The target is a carrier domain-containing protein from Alphaproteobacteria.

Target sequence: MQPDAIYPQLGEIFREVFADPSLVITPDTKSSDISGWDSGRMIELIVAAETEFGIRFTTRDVDGMAKVADFVRLIAQKTGSAP

Starting nanobody, numbered sequentially along the chain: EVQLLESGGGLVQPGGSLRLSCAASGFTSMFAVLSWVRQAPGKGPEWVSGIYEDNGNTYYADSVQGRFTISRDNSKNTLYLQMNSLRAEDTAVYYCARTVFILDDSGNRKVEVLSRGQGTLVTVSS

In silico complex, binder last:
């Protein structure tokens, strides 16, 4: 799946999880840029992305997500190589 | 590579206090939490406390809430655990760890340890 198709879908997930319809993600968005970041919402983001894109993340994948661009890169890789 | 090195363990009487330190390289991850995890003799690992490096928010297990305080000194890349009102049940090896919160295959929340140090022993005994 191409990144330009991933960003809109991932953006919708972020808006739903943080209950903020004005929230906009960019490639450089970090957890410090988002109000209400906590352990429950982290889990919701990962689970929602796994469900939406039909993929699974490892703990190493999650550790490597310093910003939204890393999230999108992993989604693109896993949806591009899914069996 | 992140390096984690714990210190400050020892023998202390019930009701006493002890401060653990961890030399930890700074890094940011949207999802990783810098944590203390302990393992009592004959038991499985128990997550104790965590702090987000990015925004400084802190979290505690119910068993230590109000007695332990996690903090970080970013200028020294050092994580601390201040342990007060210690009890015999707090006896364990304490690990500094990078962790994430995930769901297991059954949908239950769990703490997954990404990396940890060698640990420091805390013994609470008369």
């Amino acid at each position: 799946m191409q990144p330009d198709a991933i960003y809109p879908q991932l953006g919708e997930i972020f808006r739903e999880v943080f209950a903020d319809p004005s929230l906009v993600i960019t490639p450089d968005t970090k957890s410090s840029d988002i109000s209400g970041w906590d352990s429950g919402r982290m889990i919701e983001l990962i689970v929602a992305a796994e469900t939406e894109f039909g993929i699974r993340f490892t703990t190493r994948d999650v550790d490597g997500m310093a910003k939204v661009a890393d999230f999108v890169r992993l989604i693109a890789q896993k949806t591009g190589s899914a069996p | 590579e992140v390096q984690l090195l714990e210190s400050g363990g020892g023998l202390v009487q019930p009701g006493g206090s002890l401060r653990l330190s961890c030399a930890a390289s700074g890094f940011t991850s949207m999802f990783a939490v810098l944590s203390w995890v302990r393992q009592a003799p004959g038991k499985g690992p128990e997550w104790v406390s965590g702090i987000y490096e990015d925004n400084g928010n802190t979290y505690y297990a119910d068993s230590v809430q109000g007695r332990f305080t996690i903090s970080r000194d970013n200028s020294k890349n050092t994580l601390y655990l201040q342990m007060n009102s210690l009890r015999a049940e707090d006896t364990a090896v304490y690990y500094c760890a990078r962790t994430v919160f995930i769901l297991d295959d059954s949908g239950n929340r769990k703490v997954e340890v990404l990396s940890r140090g060698q640990g420091t022993l805390v013994t609470v005994s008369s």

All structures and binding outcomes here are predictions drawn from modelled interfaces, not measurements.

The first design makes the swap F31→Y in the binder's CDR1. The starting nanobody, which serves as the initial baseline, cannot be placed reliably on the target, so F31 has no assignable contacts. Swapping in tyrosine is predicted to leave a weaker binder. Its placement is also uncertain, so the structure offers no explanation, and F31 stays.

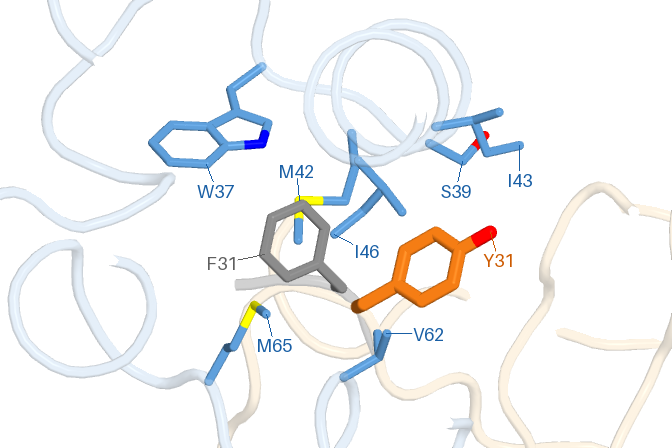
F31→Y near target W37, M42 and I46, with the old side chain gray, the new one orange and target residues blue. These views use one predicted model apiece and draw its polar contacts as dashes; the text follows the consensus of the predictions, so the two can differ.

Y52→H changes a CDR2 residue whose partners are likewise undefined. Put simply, the swap is predicted to make the binder stick far more tightly. The complex now has a credible arrangement, with H52 against target W37 and M42, suggesting that the smaller ring fits where tyrosine does not. This design becomes the baseline.

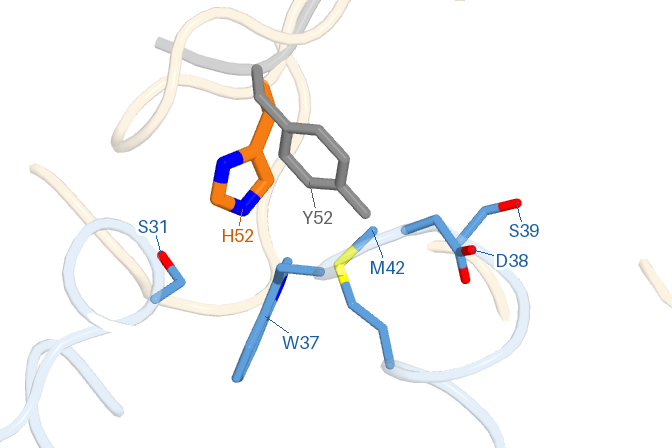
Y52→H beside target W37, D38, S39 and M42.

L114→F enlarges a CDR3 residue that rests on target T59 and D63. The variant is predicted to perform on par with the baseline. The ring keeps T59 and trades D63 for R60 on the same target helix, while binder D54 loses its packing on target S32. The added bulk apparently brings no net benefit, and the swap is set aside.

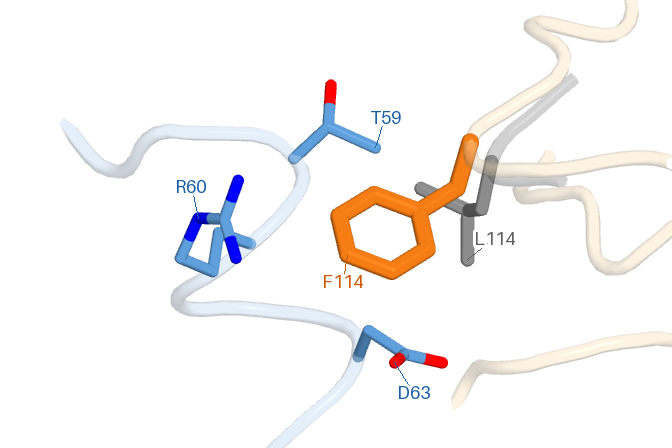
L114→F with target T59, R60 and D63.

F31→Q replaces a ring that, in this baseline, nestles among target W37, M42, L45, I46, V62, M65 and F71. Glutamine here weakens predicted binding. It hydrogen-bonds to the M42 backbone but packs only against M42, I46 and V62, and binder D54 no longer rests on target S32. The polar bond probably cannot repay the loss of so much hydrophobic packing.

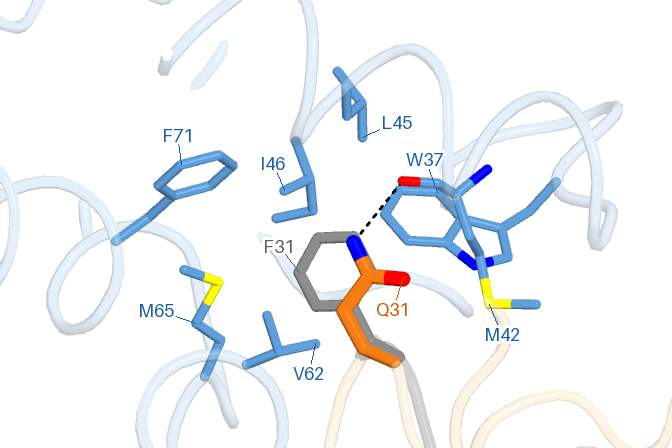
F31→Q among target W37, M42, I46, V62 and F71.

I102→D puts a charge at a CDR3 position that only grazes target I43. Swapping in aspartate is expected to leave an about equally good binder. It too merely brushes I43, so the charge probably escapes burial. The baseline is unchanged.

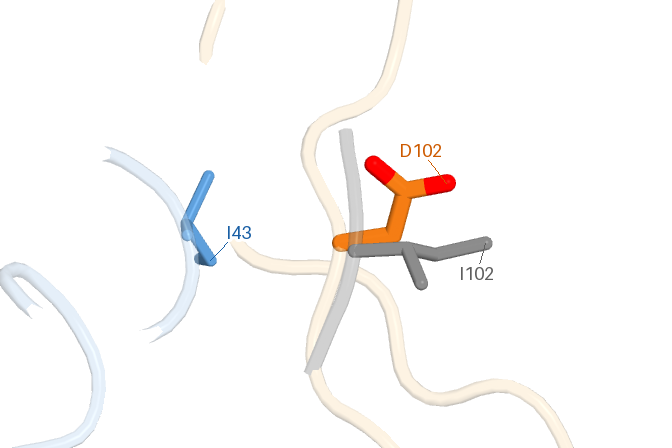
I102→D near target I43.

L114→S exchanges the leucine lying on target T59 and D63 for a small polar residue. In short, the modelled binder holds on more tightly. Serine gives up T59 but hydrogen-bonds to D63, and binder A32 and V100 now also meet that aspartate. A hydroxyl plausibly suits this acidic neighbour better than leucine or phenylalanine does. The swap joins H52 in the baseline.

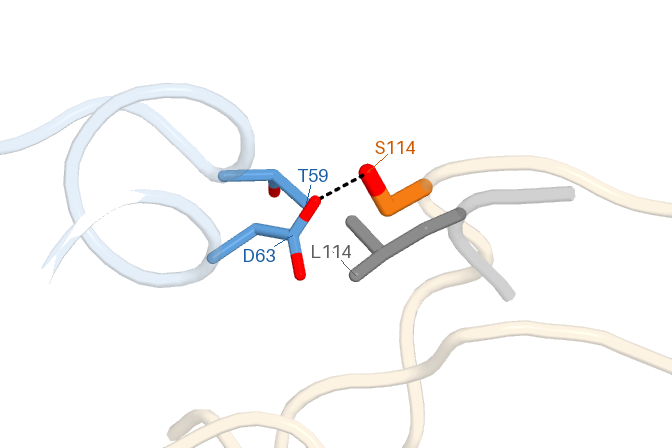
L114→S with target T59 and D63.

Y59→L alters a CDR2 tyrosine that lies against target S39 and hydrogen-bonds to its backbone. Against the target, the variant is predicted to perform far worse than the baseline. Leucine hardly reaches S39, and binder M30, A32 and F101 lose contact with target S31, D63 and M42, respectively, although binder H52 gains a hydrogen bond to target W37. Tyrosine's reach and hydroxyl both seem useful here.

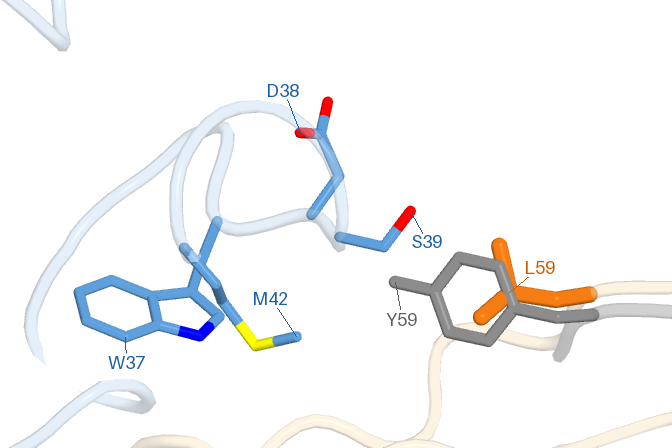
Y59→L near target W37, D38, S39 and M42.

M30→L changes a CDR1 residue spread across target K30, S31, W37 and M65 through V68. Leucine here leaves predicted binding essentially as is. Its backbone still hydrogen-bonds to target W37 and M65, which may explain the tolerance, though it lets go of A66 and V68, and binder D54 stops packing on target S32. The baseline retains methionine.

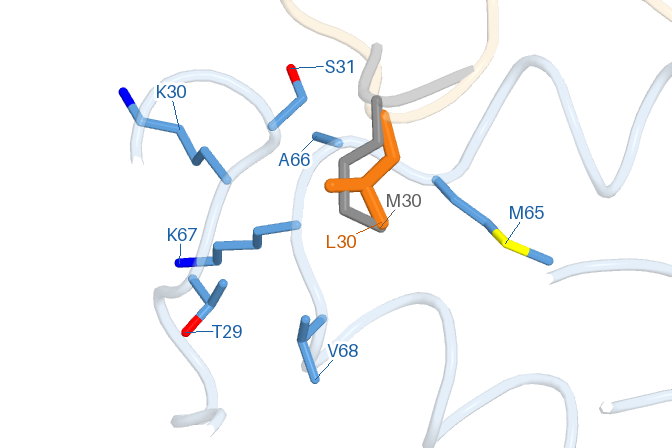
M30→L among target K30, S31, M65, A66 and K67.

F31→Y is now made in a baseline where the phenylalanine occupies the target's hydrophobic pocket. Adding the hydroxyl is predicted to leave a far weaker binder. Tyrosine bonds to the backbone of target M42 but loses L45 and F71. Among other shifts, binder R98 gains contacts with target D63 while binder S114 loses its hydrogen bond there. Satisfying the hydroxyl may draw the ring out of its best position.

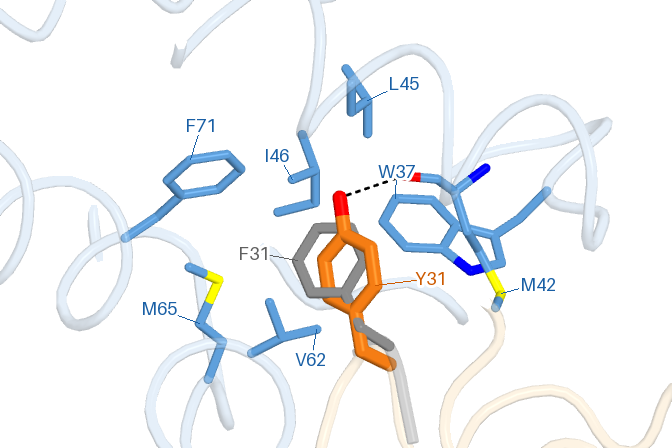
F31→Y among target M42, L45, I46 and F71.

I102→V shortens the CDR3 side chain that skims target I43. Put simply, the binder is predicted to stick more tightly. Valine still makes only glancing contact, but binder E112 gains a hydrogen bond to target T59. The local contacts do not explain the gain, which may come from an adjustment of the loop. V102 is carried into the baseline.

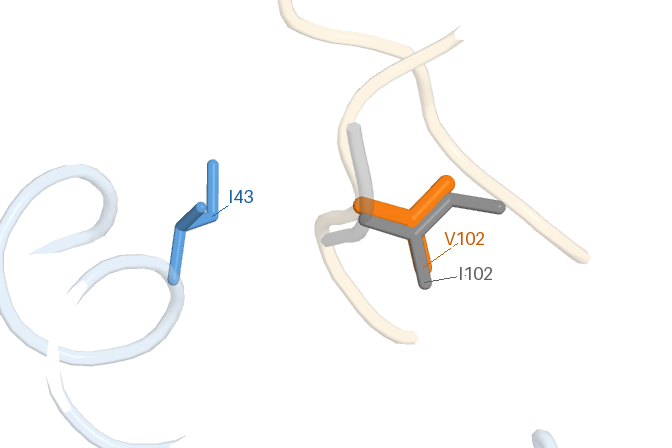
I102→V near target I43.

N57→D changes a CDR2 asparagine that hydrogen-bonds to the backbone of target W37. The variant's computed performance falls below the baseline's. Aspartate scarcely touches W37, and binder A32 and H52 lose packing on target D63 and W37, respectively, while binder Y59 loses its bond to target S39. The likely cause is that a carboxylate cannot donate a hydrogen bond as the amide can.

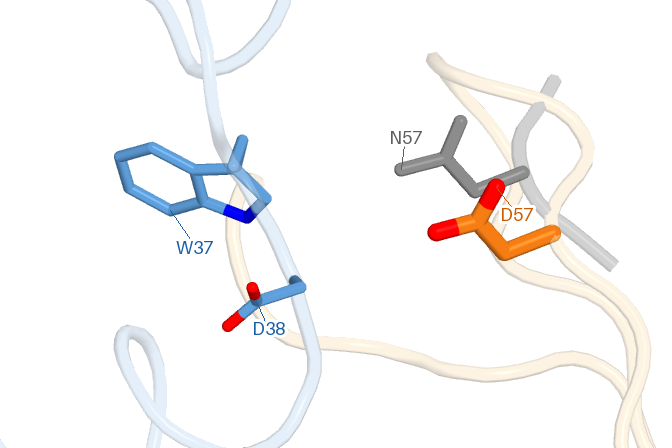
N57→D beside target W37 and D38.

Y59→L, made this time alongside V102, removes the tyrosine that touches target S39 and bonds to its backbone. The swap again greatly weakens predicted binding. Leucine falls nearly out of reach of S39, and binder F27, A32 and F101 each lose packing, while the bond between binder H52 and target W37 reappears. The repeat suggests that both backgrounds depend on tyrosine's hold on S39.

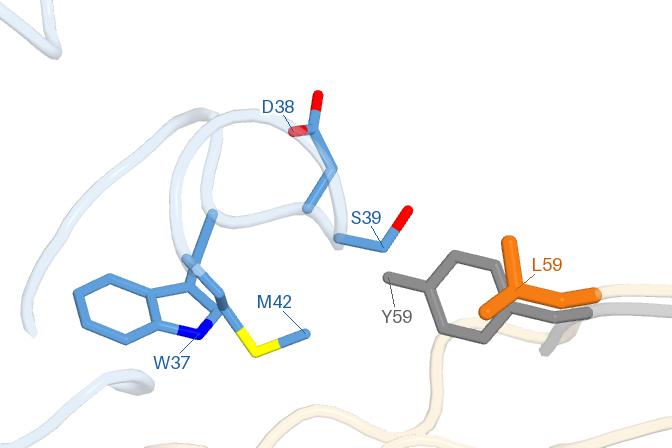
Y59→L with target W37, D38, S39 and M42.

R109→W replaces a CDR3 arginine that hydrogen-bonds to target S39. Swapping in tryptophan is expected to leave a weaker binder. The indole lies against target I43 instead, and binder H52 parts from target W37. The new hydrophobic contact seems a poor trade for the polar one.

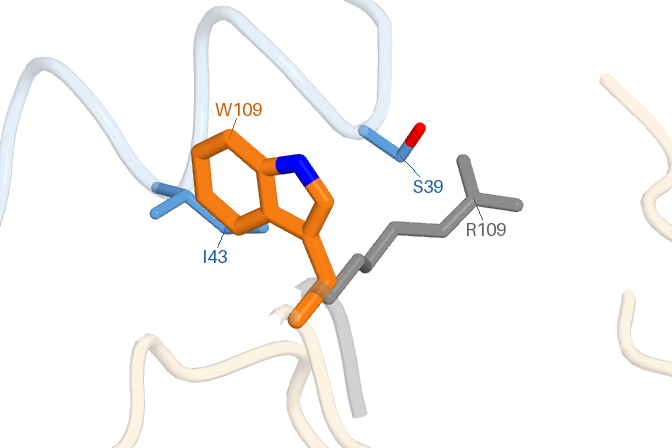
R109→W with target S39 and I43.

H52→F exchanges the imidazole that sits against target W37 and M42 for a benzene ring. In plain terms, the modelled binder sticks far less tightly. Phenylalanine keeps M42 but leaves W37 for D38 and S39, while binder M30 and Y59 lose packing on target S31 and S39, respectively. Since tyrosine also fares poorly, the site seems to prefer histidine's compact, polar ring to a six-membered one.

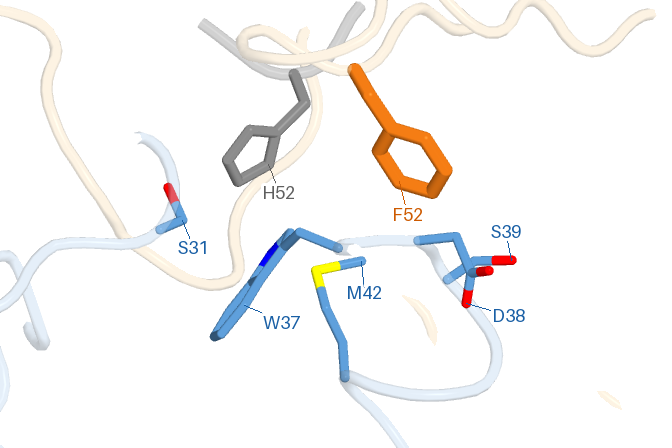
H52→F beside target W37, D38, S39 and M42.

F31→M puts a flexible chain in place of the ring filling the target pocket around W37, L45 and F71. The variant is predicted to perform far worse than the baseline. Methionine touches all the same residues, so the local contacts do not explain the drop, though a rigid, flat ring may fill the space better. Elsewhere, binder M30 and H52 lose packing on target K30 and W37, respectively, and binder E112 loses its bond to target T59.

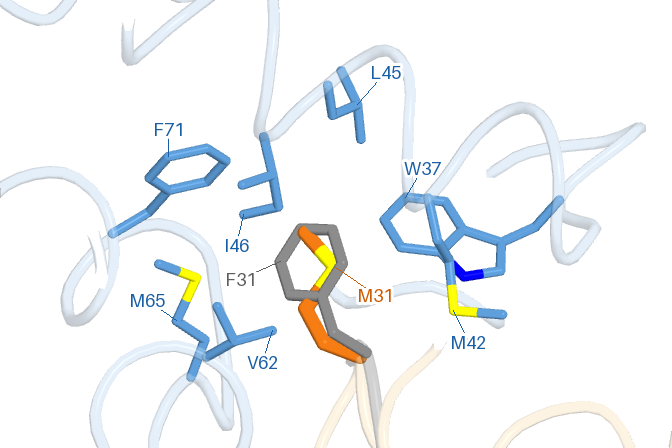
F31→M among target W37, M42, L45, V62 and F71.

S29→H enlarges a CDR1 serine that touches target D63 and hydrogen-bonds to its backbone. Histidine here weakens predicted binding. It lies along target G64, M65 and A66 without that bond. Binder H52 and R98 gain hydrogen bonds, but binder F27, M30 and A32 lose packing, suggesting that the larger residue displaces CDR1.

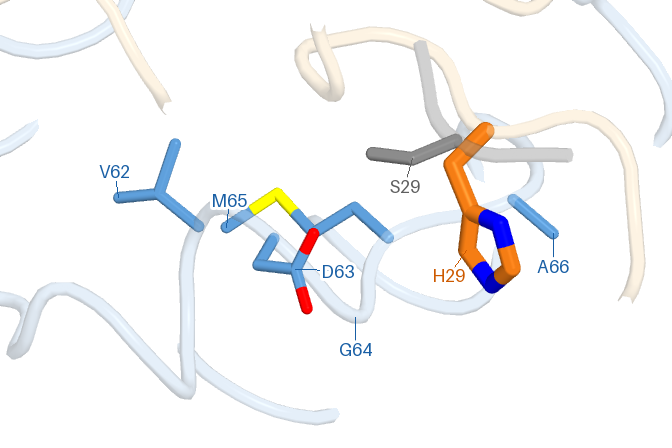
S29→H near target D63, G64, M65 and A66.

R98→S replaces the CDR3 arginine that forms a salt bridge with target D63. Swapping in serine is predicted to leave a far weaker binder. Serine hydrogen-bonds to D63, while binder F27 and H52 lose contact with target A66 and W37, respectively. A neutral hydroxyl apparently cannot stand in for the charge pairing.

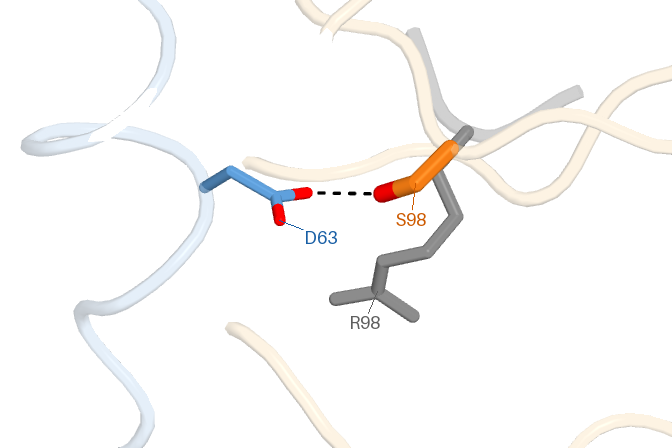
R98→S beside target D63.

The best design of the series carries Y52→H, I102→V and L114→S. Its interface is modelled with confidence, and it is predicted to bind far better than the start.

Final sequence: EVQLLESGGGLVQPGGSLRLSCAASGFTSMFAVLSWVRQAPGKGPEWVSGIHEDNGNTYYADSVQGRFTISRDNSKNTLYLQMNSLRAEDTAVYYCARTVFVLDDSGNRKVEVSSRGQGTLVTVSS

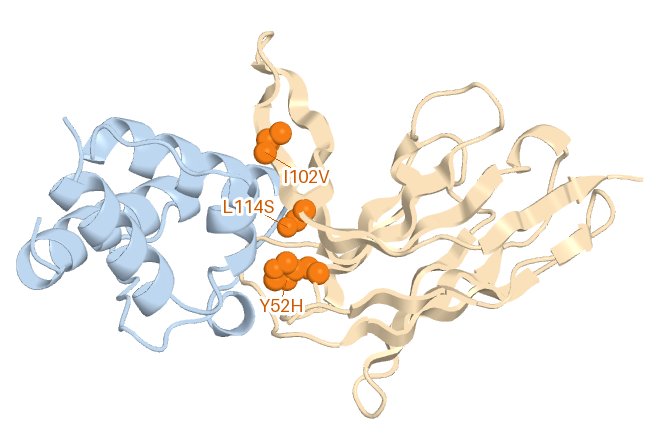
The final complex, with the target pale blue, the binder pale orange and the side chains that differ from the start as orange spheres.

The predictions favor a binder that fills this target's hydrophobic pocket and surrounds it with well-matched polar contacts. Binder position 31 does best with phenylalanine, set among target W37, M42, L45, I46, V62, M65 and F71. Beside it, position 30 accepts methionine or leucine. In CDR2, the models prefer histidine at 52 against target W37 and M42, an amide at 57 for the W37 backbone, and tyrosine at 59 for target S39, which binder R109 also engages.

Target D63 is the other focus, and favors a small hydroxyl at binder positions 29 and 114 and a positively charged arginine at 98. At the interface's edge, valine is preferred at binder position 102, for reasons that remain unclear. The predictions argue against polar or flexible replacements at 31, larger rings at 52, an acid at 57, and swaps at 29, 59, 98 or 109 that give up the existing hydrogen bond or salt bridge.